Mutational analysis of a minibinder against an XRE family transcriptional regulator

The target is an XRE family transcriptional regulator from Lachnospiraceae.

Target sequence: MCLDKGYSDSIPCNDMTELGAIIKTAMTEQSLSLRKLSELSGISSASISRILSNKQPANIHHLQVFSKQLNIPIEQLLNSVGIGVSEKMNTDSNIIMNMICDVLKSFDLELDEIINDIQKELKKYELYAKTSAGKDLILNNFVSKLNELNGAGAIINQLNALFELFRSKDIEPGAKAVIGSTLLYFIHMPDAIPDYAFPIGYLDDAIAVTLTVNRLSQEFHISL

Starting binder sequence: SRELRIQLISKALQLKDIFQEFKRKKAAGLLSKKQIMAYKKTLFNLAVDILILMRAIDVEERNQ

Every structure described here, and every gain, loss or lack of change, is a computed estimate rather than a measurement.

The first variant is L43M/R55M, both in the binder's second helix. Leu43 rests against the target's Val103 and Phe107, and Arg55 against its Thr210 and Val213. The pair is predicted to be deleterious, so the starting design is kept. The binder shifts: Met43 holds Val103 but loses Phe107, and Met55 moves to target Ala206 and Ile207. Poorer cover of Phe107 may contribute, but the two effects cannot be separated.

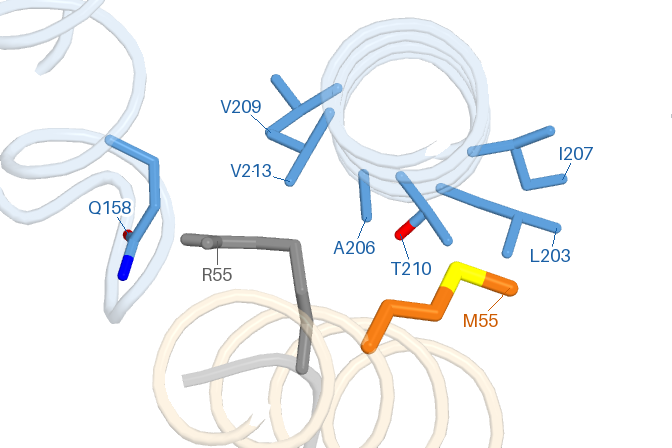
R55M is shown with the old side chain in gray, the new one in orange and target residues, including Ala206, Ile207, Thr210 and Val213, in blue. Throughout, dashed lines are the polar contacts of just the one model drawn; a bond that most other predictions lack is treated as absent in the text.

R5M/A47W changes both helices. Arg5, in the first, only grazes target Met89, while Ala47, in the second, sits against target Ile100. This variant is predicted to be strongly deleterious and is dropped. The binder can no longer be placed reliably, so there are no new contacts to interpret. Tryptophan may be too large for the space beside Ile100, though R5M could share the blame.

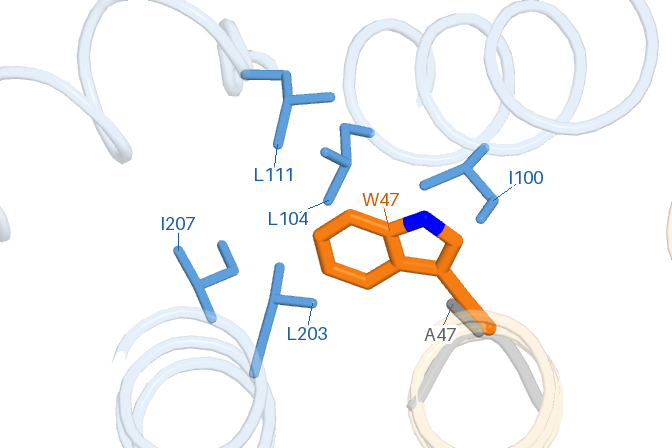
A47W is laid onto the earlier design's pose, with target Ile100, Leu104, Leu111, Leu203 and Ile207.

A12V enlarges a first-helix alanine that touches target Ile96. It is predicted to be neutral and is not adopted. Valine meets the same isoleucine, so the extra carbons seem to be tolerated without finding a new partner.

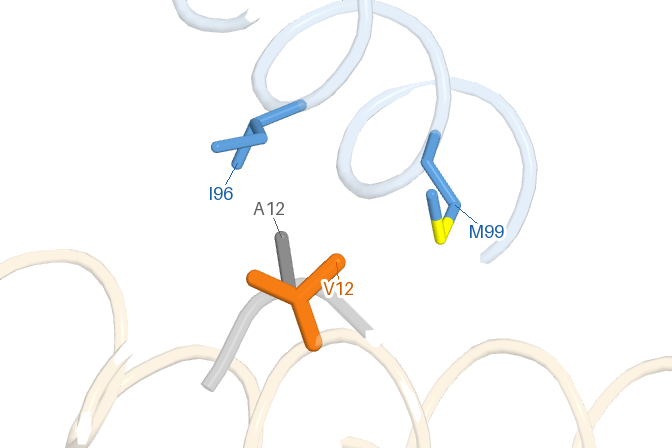
A12V is shown beside target Ile96 and Met99.

V48A trims a second-helix valine that lies against the target's Tyr202, Leu203 and Ala206. The mutation is predicted to be strongly beneficial, and this becomes the best design so far. Ala48 keeps Tyr202 and Leu203 and gives up Ala206. Elsewhere, binder Asn45 reaches Tyr202, and binder Arg2 and Leu15 meet target Asn79 and Met99, although contacts with target Thr210 and Ser223 are lost. The branched valine probably crowds this spot, whereas alanine, also a better helix former, lets the helix settle.

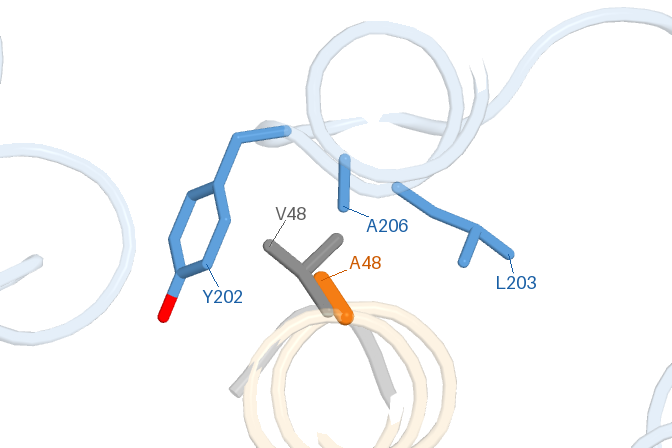
V48A is shown with target Tyr202, Leu203 and Ala206.

On that background, D49A removes the neighboring carboxylate, which lies against target Tyr202 and hydrogen bonds to it. The change is predicted to be deleterious, and Asp49 stays. Ala49 makes no lasting contact, and a new hydrogen bond from binder Arg62 to target Ser217 apparently does not make up for the lost interaction with the tyrosine.

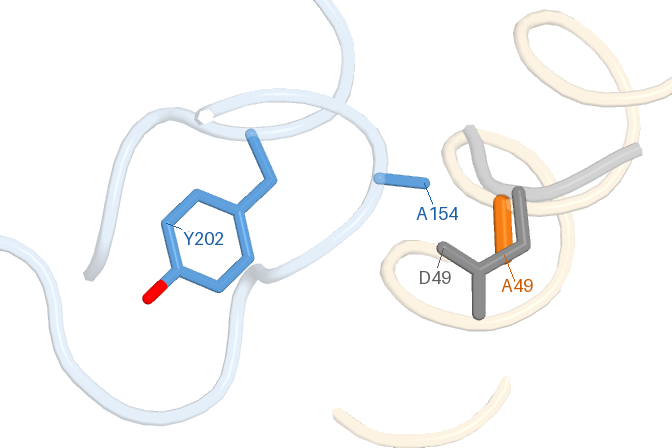
D49A is shown near target Ala154 and Tyr202.

I6N/A48E puts polar side chains at two nonpolar positions. Ile6, in the first helix, touches target Glu75, Leu78 and Asn79, and Ala48 faces target Tyr202 and Leu203. Predicted to be strongly deleterious, the variant is set aside. Neither new residue holds on to the target, the binder shifts, and its Arg2 loses its hydrogen bonds to Asn79. A charged glutamate is likely a poor match for the tight, nonpolar site at 48, but losing the isoleucine may also matter.

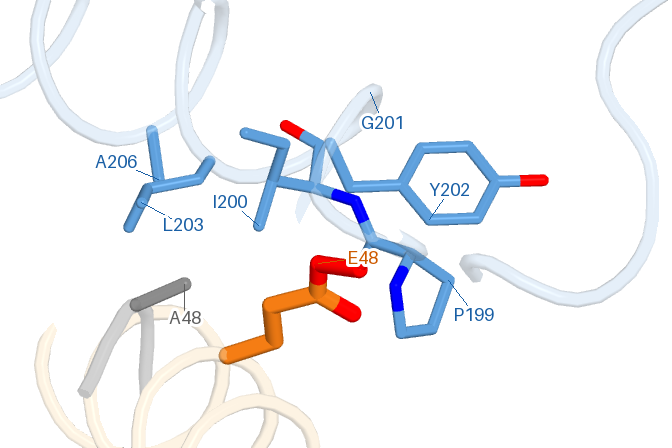
A48E is shown beside the target's Pro199 to Leu203 stretch and Ala206.

I6Y/I52H replaces the same Ile6 along with Ile52, which nestles from the second helix among the target's Ala154, Ile155, Gln158, Ala206 and Val209. This combination is predicted to be strongly deleterious and is not kept. In a shifted pose, Tyr6 touches target Gln64 and Ile74, while His52 retains only Gln158, to which it hydrogen bonds. That bond is plausibly a poor trade for a filled hydrophobic pocket, although the tyrosine could also be displacing the binder.

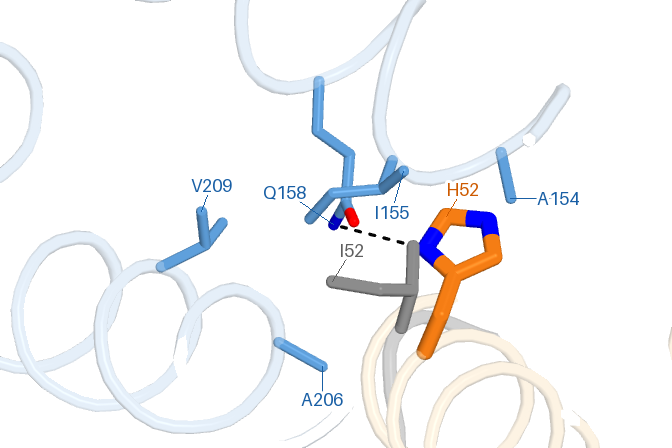
I52H is shown among target Ala154, Ile155, Gln158, Ala206 and Val209.

R62K exchanges basic residues near the end of the second helix, where Arg62 just brushes target Ser217. The effect is predicted to be neutral, and arginine is retained. Lys62 has no persistent partner, which suggests that this peripheral position contributes little.

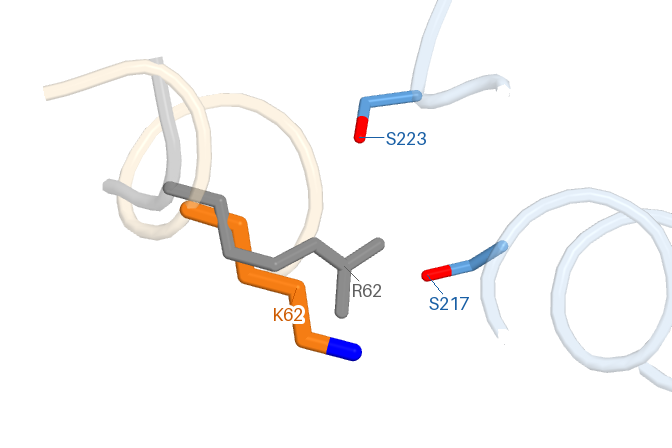
R62K is shown with target Ser217 and Ser223.

K40W/F44M alters successive turns of the second helix. Lys40 leans on target Phe107, and Phe44 is surrounded by the target's Val103, Leu104, Phe107, Leu109 and Leu203. Together the mutations are predicted to be deleterious, and neither is carried forward. Trp40 keeps Phe107 and adds target Phe198, but Met44 touches only target Leu104 and Ile200. A flexible methionine probably fills this hollow less well than the phenyl ring, though it is not tested alone.

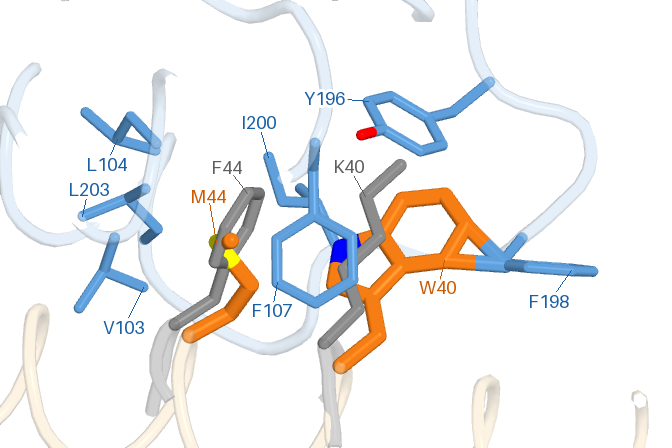
F44M and K40W are shown with target residues including Leu104, Phe107, Phe198 and Ile200.

A47I/A56M enlarges two second-helix alanines. Ala47 now touches target Ile100 and Leu203, while Ala56 has no regular partner. The pair is predicted to be beneficial and joins V48A in the best design so far. Ile47 keeps the alanine's contacts and extends to target Val103 and Leu104, whereas Met56 only skims target Gln158. Better filling at 47 is the likelier explanation, with room for isoleucine but perhaps not tryptophan, although no variant isolates it.

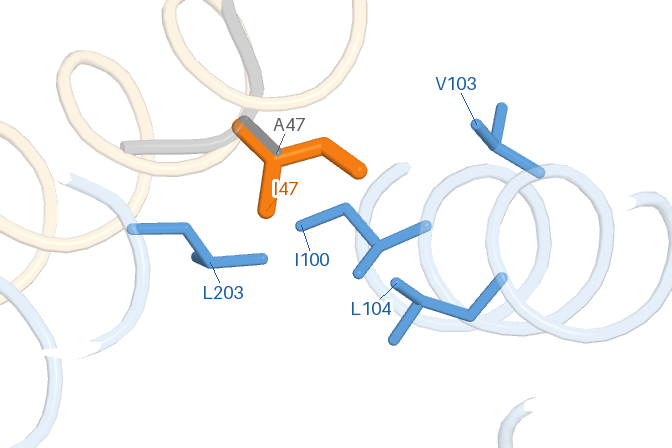
A47I is shown among target Ile100, Val103, Leu104 and Leu203.

N45K replaces a second-helix asparagine that lies against target Tyr202 and hydrogen bonds to its backbone. Lysine is predicted to be deleterious here, so Asn45 remains. Lys45 still touches the tyrosine, but the backbone bond is gone, and binder Asp49 also loses its hold on Tyr202. The short amide seems to organize a small polar network around this target loop.

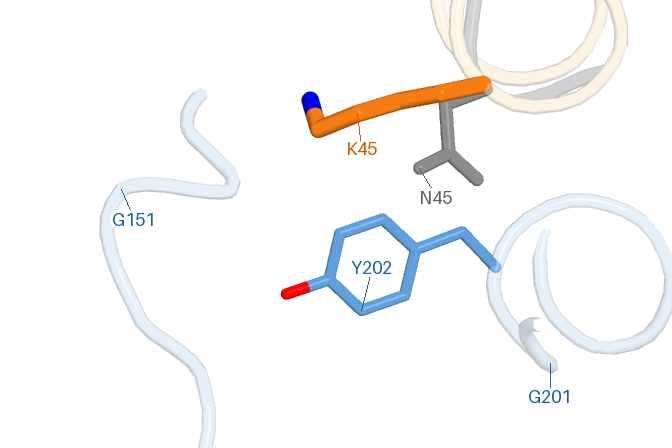
N45K is shown near target Gly151, Gly201 and Tyr202.

In K41Y/L51K, again on the second helix, the outgoing Lys41 touches target Ile200 and Leu51 touches target Met97. The variant is predicted to be deleterious and is discarded. Tyr41 keeps Ile200 and adds target Gly201, while Lys51 makes only glancing contact with the target's Met97, Ile100 and Thr210. Placing a charge on this largely hydrophobic surface is the probable cost, though the tyrosine's own effect is unknown.

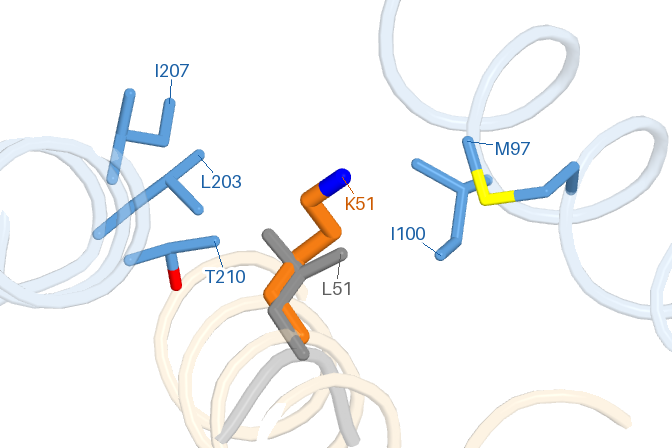
L51K is shown with target Met97, Ile100, Leu203, Ile207 and Thr210.

A48Y/I52V enlarges the alanine facing target Tyr202 and Leu203 and shortens the isoleucine in the pocket around target Ile155 and Val209. The result is predicted to be strongly deleterious, leaving the best design so far unchanged. Tyr48 reaches the target's Ile155, Tyr202 and Ala206, but Val52 falls out of contact, binder Asn45 loses its backbone hydrogen bond, and binder Phe44 leaves Leu203. The ring may wedge the helix away, consistent with the valine and glutamate designs also trailing alanine at 48. The shorter residue at 52 may add to the loss.

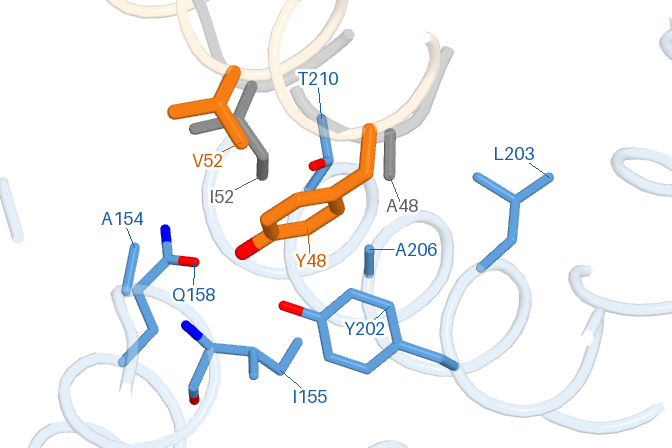
A48Y and I52V are shown with target residues including Ile155, Gln158, Tyr202, Leu203 and Ala206.

N45F puts an aromatic ring in place of the amide that bonds to the backbone of target Tyr202. It is predicted to be deleterious and is not taken up. Phe45 touches the tyrosine, but the hydrogen bonds from binder positions 45 and 49 disappear, and binder Ala48 loses target Leu203. That lysine and phenylalanine fare alike suggests the site depends on asparagine's hydrogen bonding and compact size.

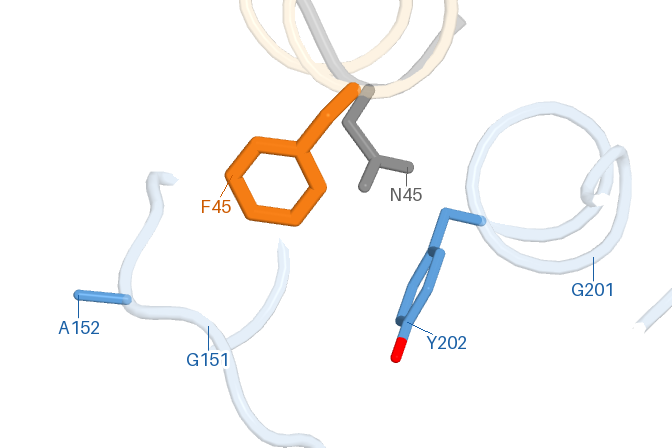
N45F is shown near target Gly151, Ala152, Gly201 and Tyr202.

R55M/E61R changes the later part of the second helix. Arg55 rests on target Val213 and hydrogen bonds to target Asn214, while Glu61 makes no stable contact. The pair is predicted to be beneficial, and both mutations are kept. Met55 gives up the hydrogen bond but spreads across the target's Gln158, Val209, Thr210 and Val213, and binder Asn63 regains its bond to target Ser223. Methionine probably suits this partly nonpolar patch, although Arg61, which has no target partner, could act indirectly. R55M also appeared in the deleterious L43M/R55M variant, so that result may reflect L43M or the different background.

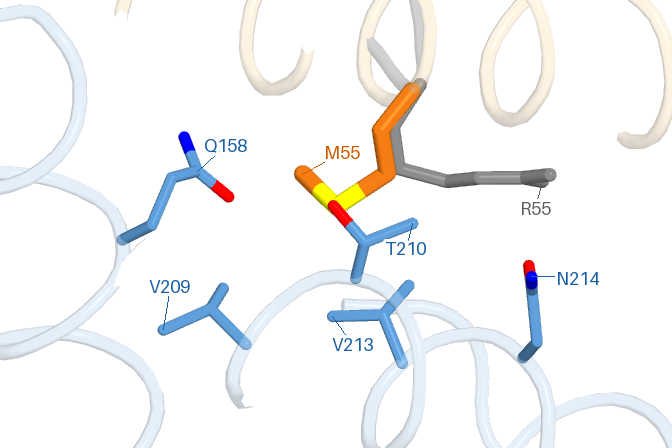
R55M is shown with target Gln158, Val209, Thr210, Val213 and Asn214.

The best design overall carries A47I/V48A/R55M/A56M/E61R. This set is predicted to be strongly beneficial relative to the start, and the interface is modelled with confidence.

Final binder sequence: SRELRIQLISKALQLKDIFQEFKRKKAAGLLSKKQIMAYKKTLFNLIADILILMMMIDVERRNQ

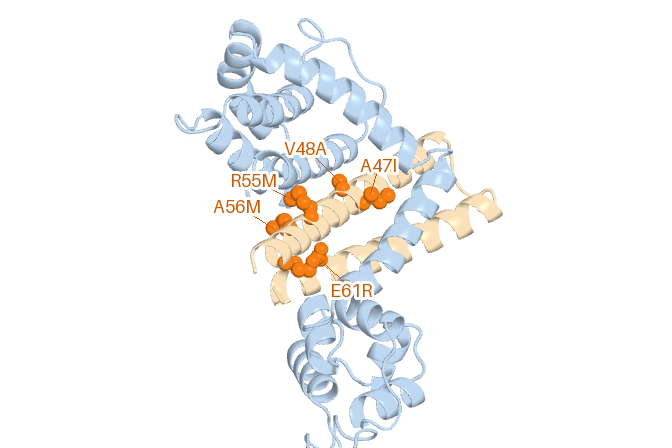
The whole final complex is shown with the target in pale blue, the binder in pale orange and the side chains that differ from the start as orange spheres.

The predictions favor a binder whose second helix presents a hydrophobic face with carefully matched side-chain sizes. The clearest preference is for alanine at 48, against the target's Tyr202 and Leu203. Beside it, single mutations support keeping binder Asn45 and Asp49, which hydrogen bond to Tyr202. Paired mutations suggest, less firmly, leucine at 43 and phenylalanine at 44 beside target Phe107, isoleucine at 47 and leucine at 51 beside target Ile100, isoleucine at 52 against target Ile155 and Val209, and methionine at 55 near target Val213. The binder's first helix adds nonpolar contacts through residues such as Ile6, Leu15 and Phe19, while its positions 12 and 62 tolerate conservative changes. On these predictions, the things to avoid are anything larger than alanine at 48, a very bulky ring at 47, charged or polar residues on the hydrophobic face, and changes that break the hydrogen bonds to target Tyr202.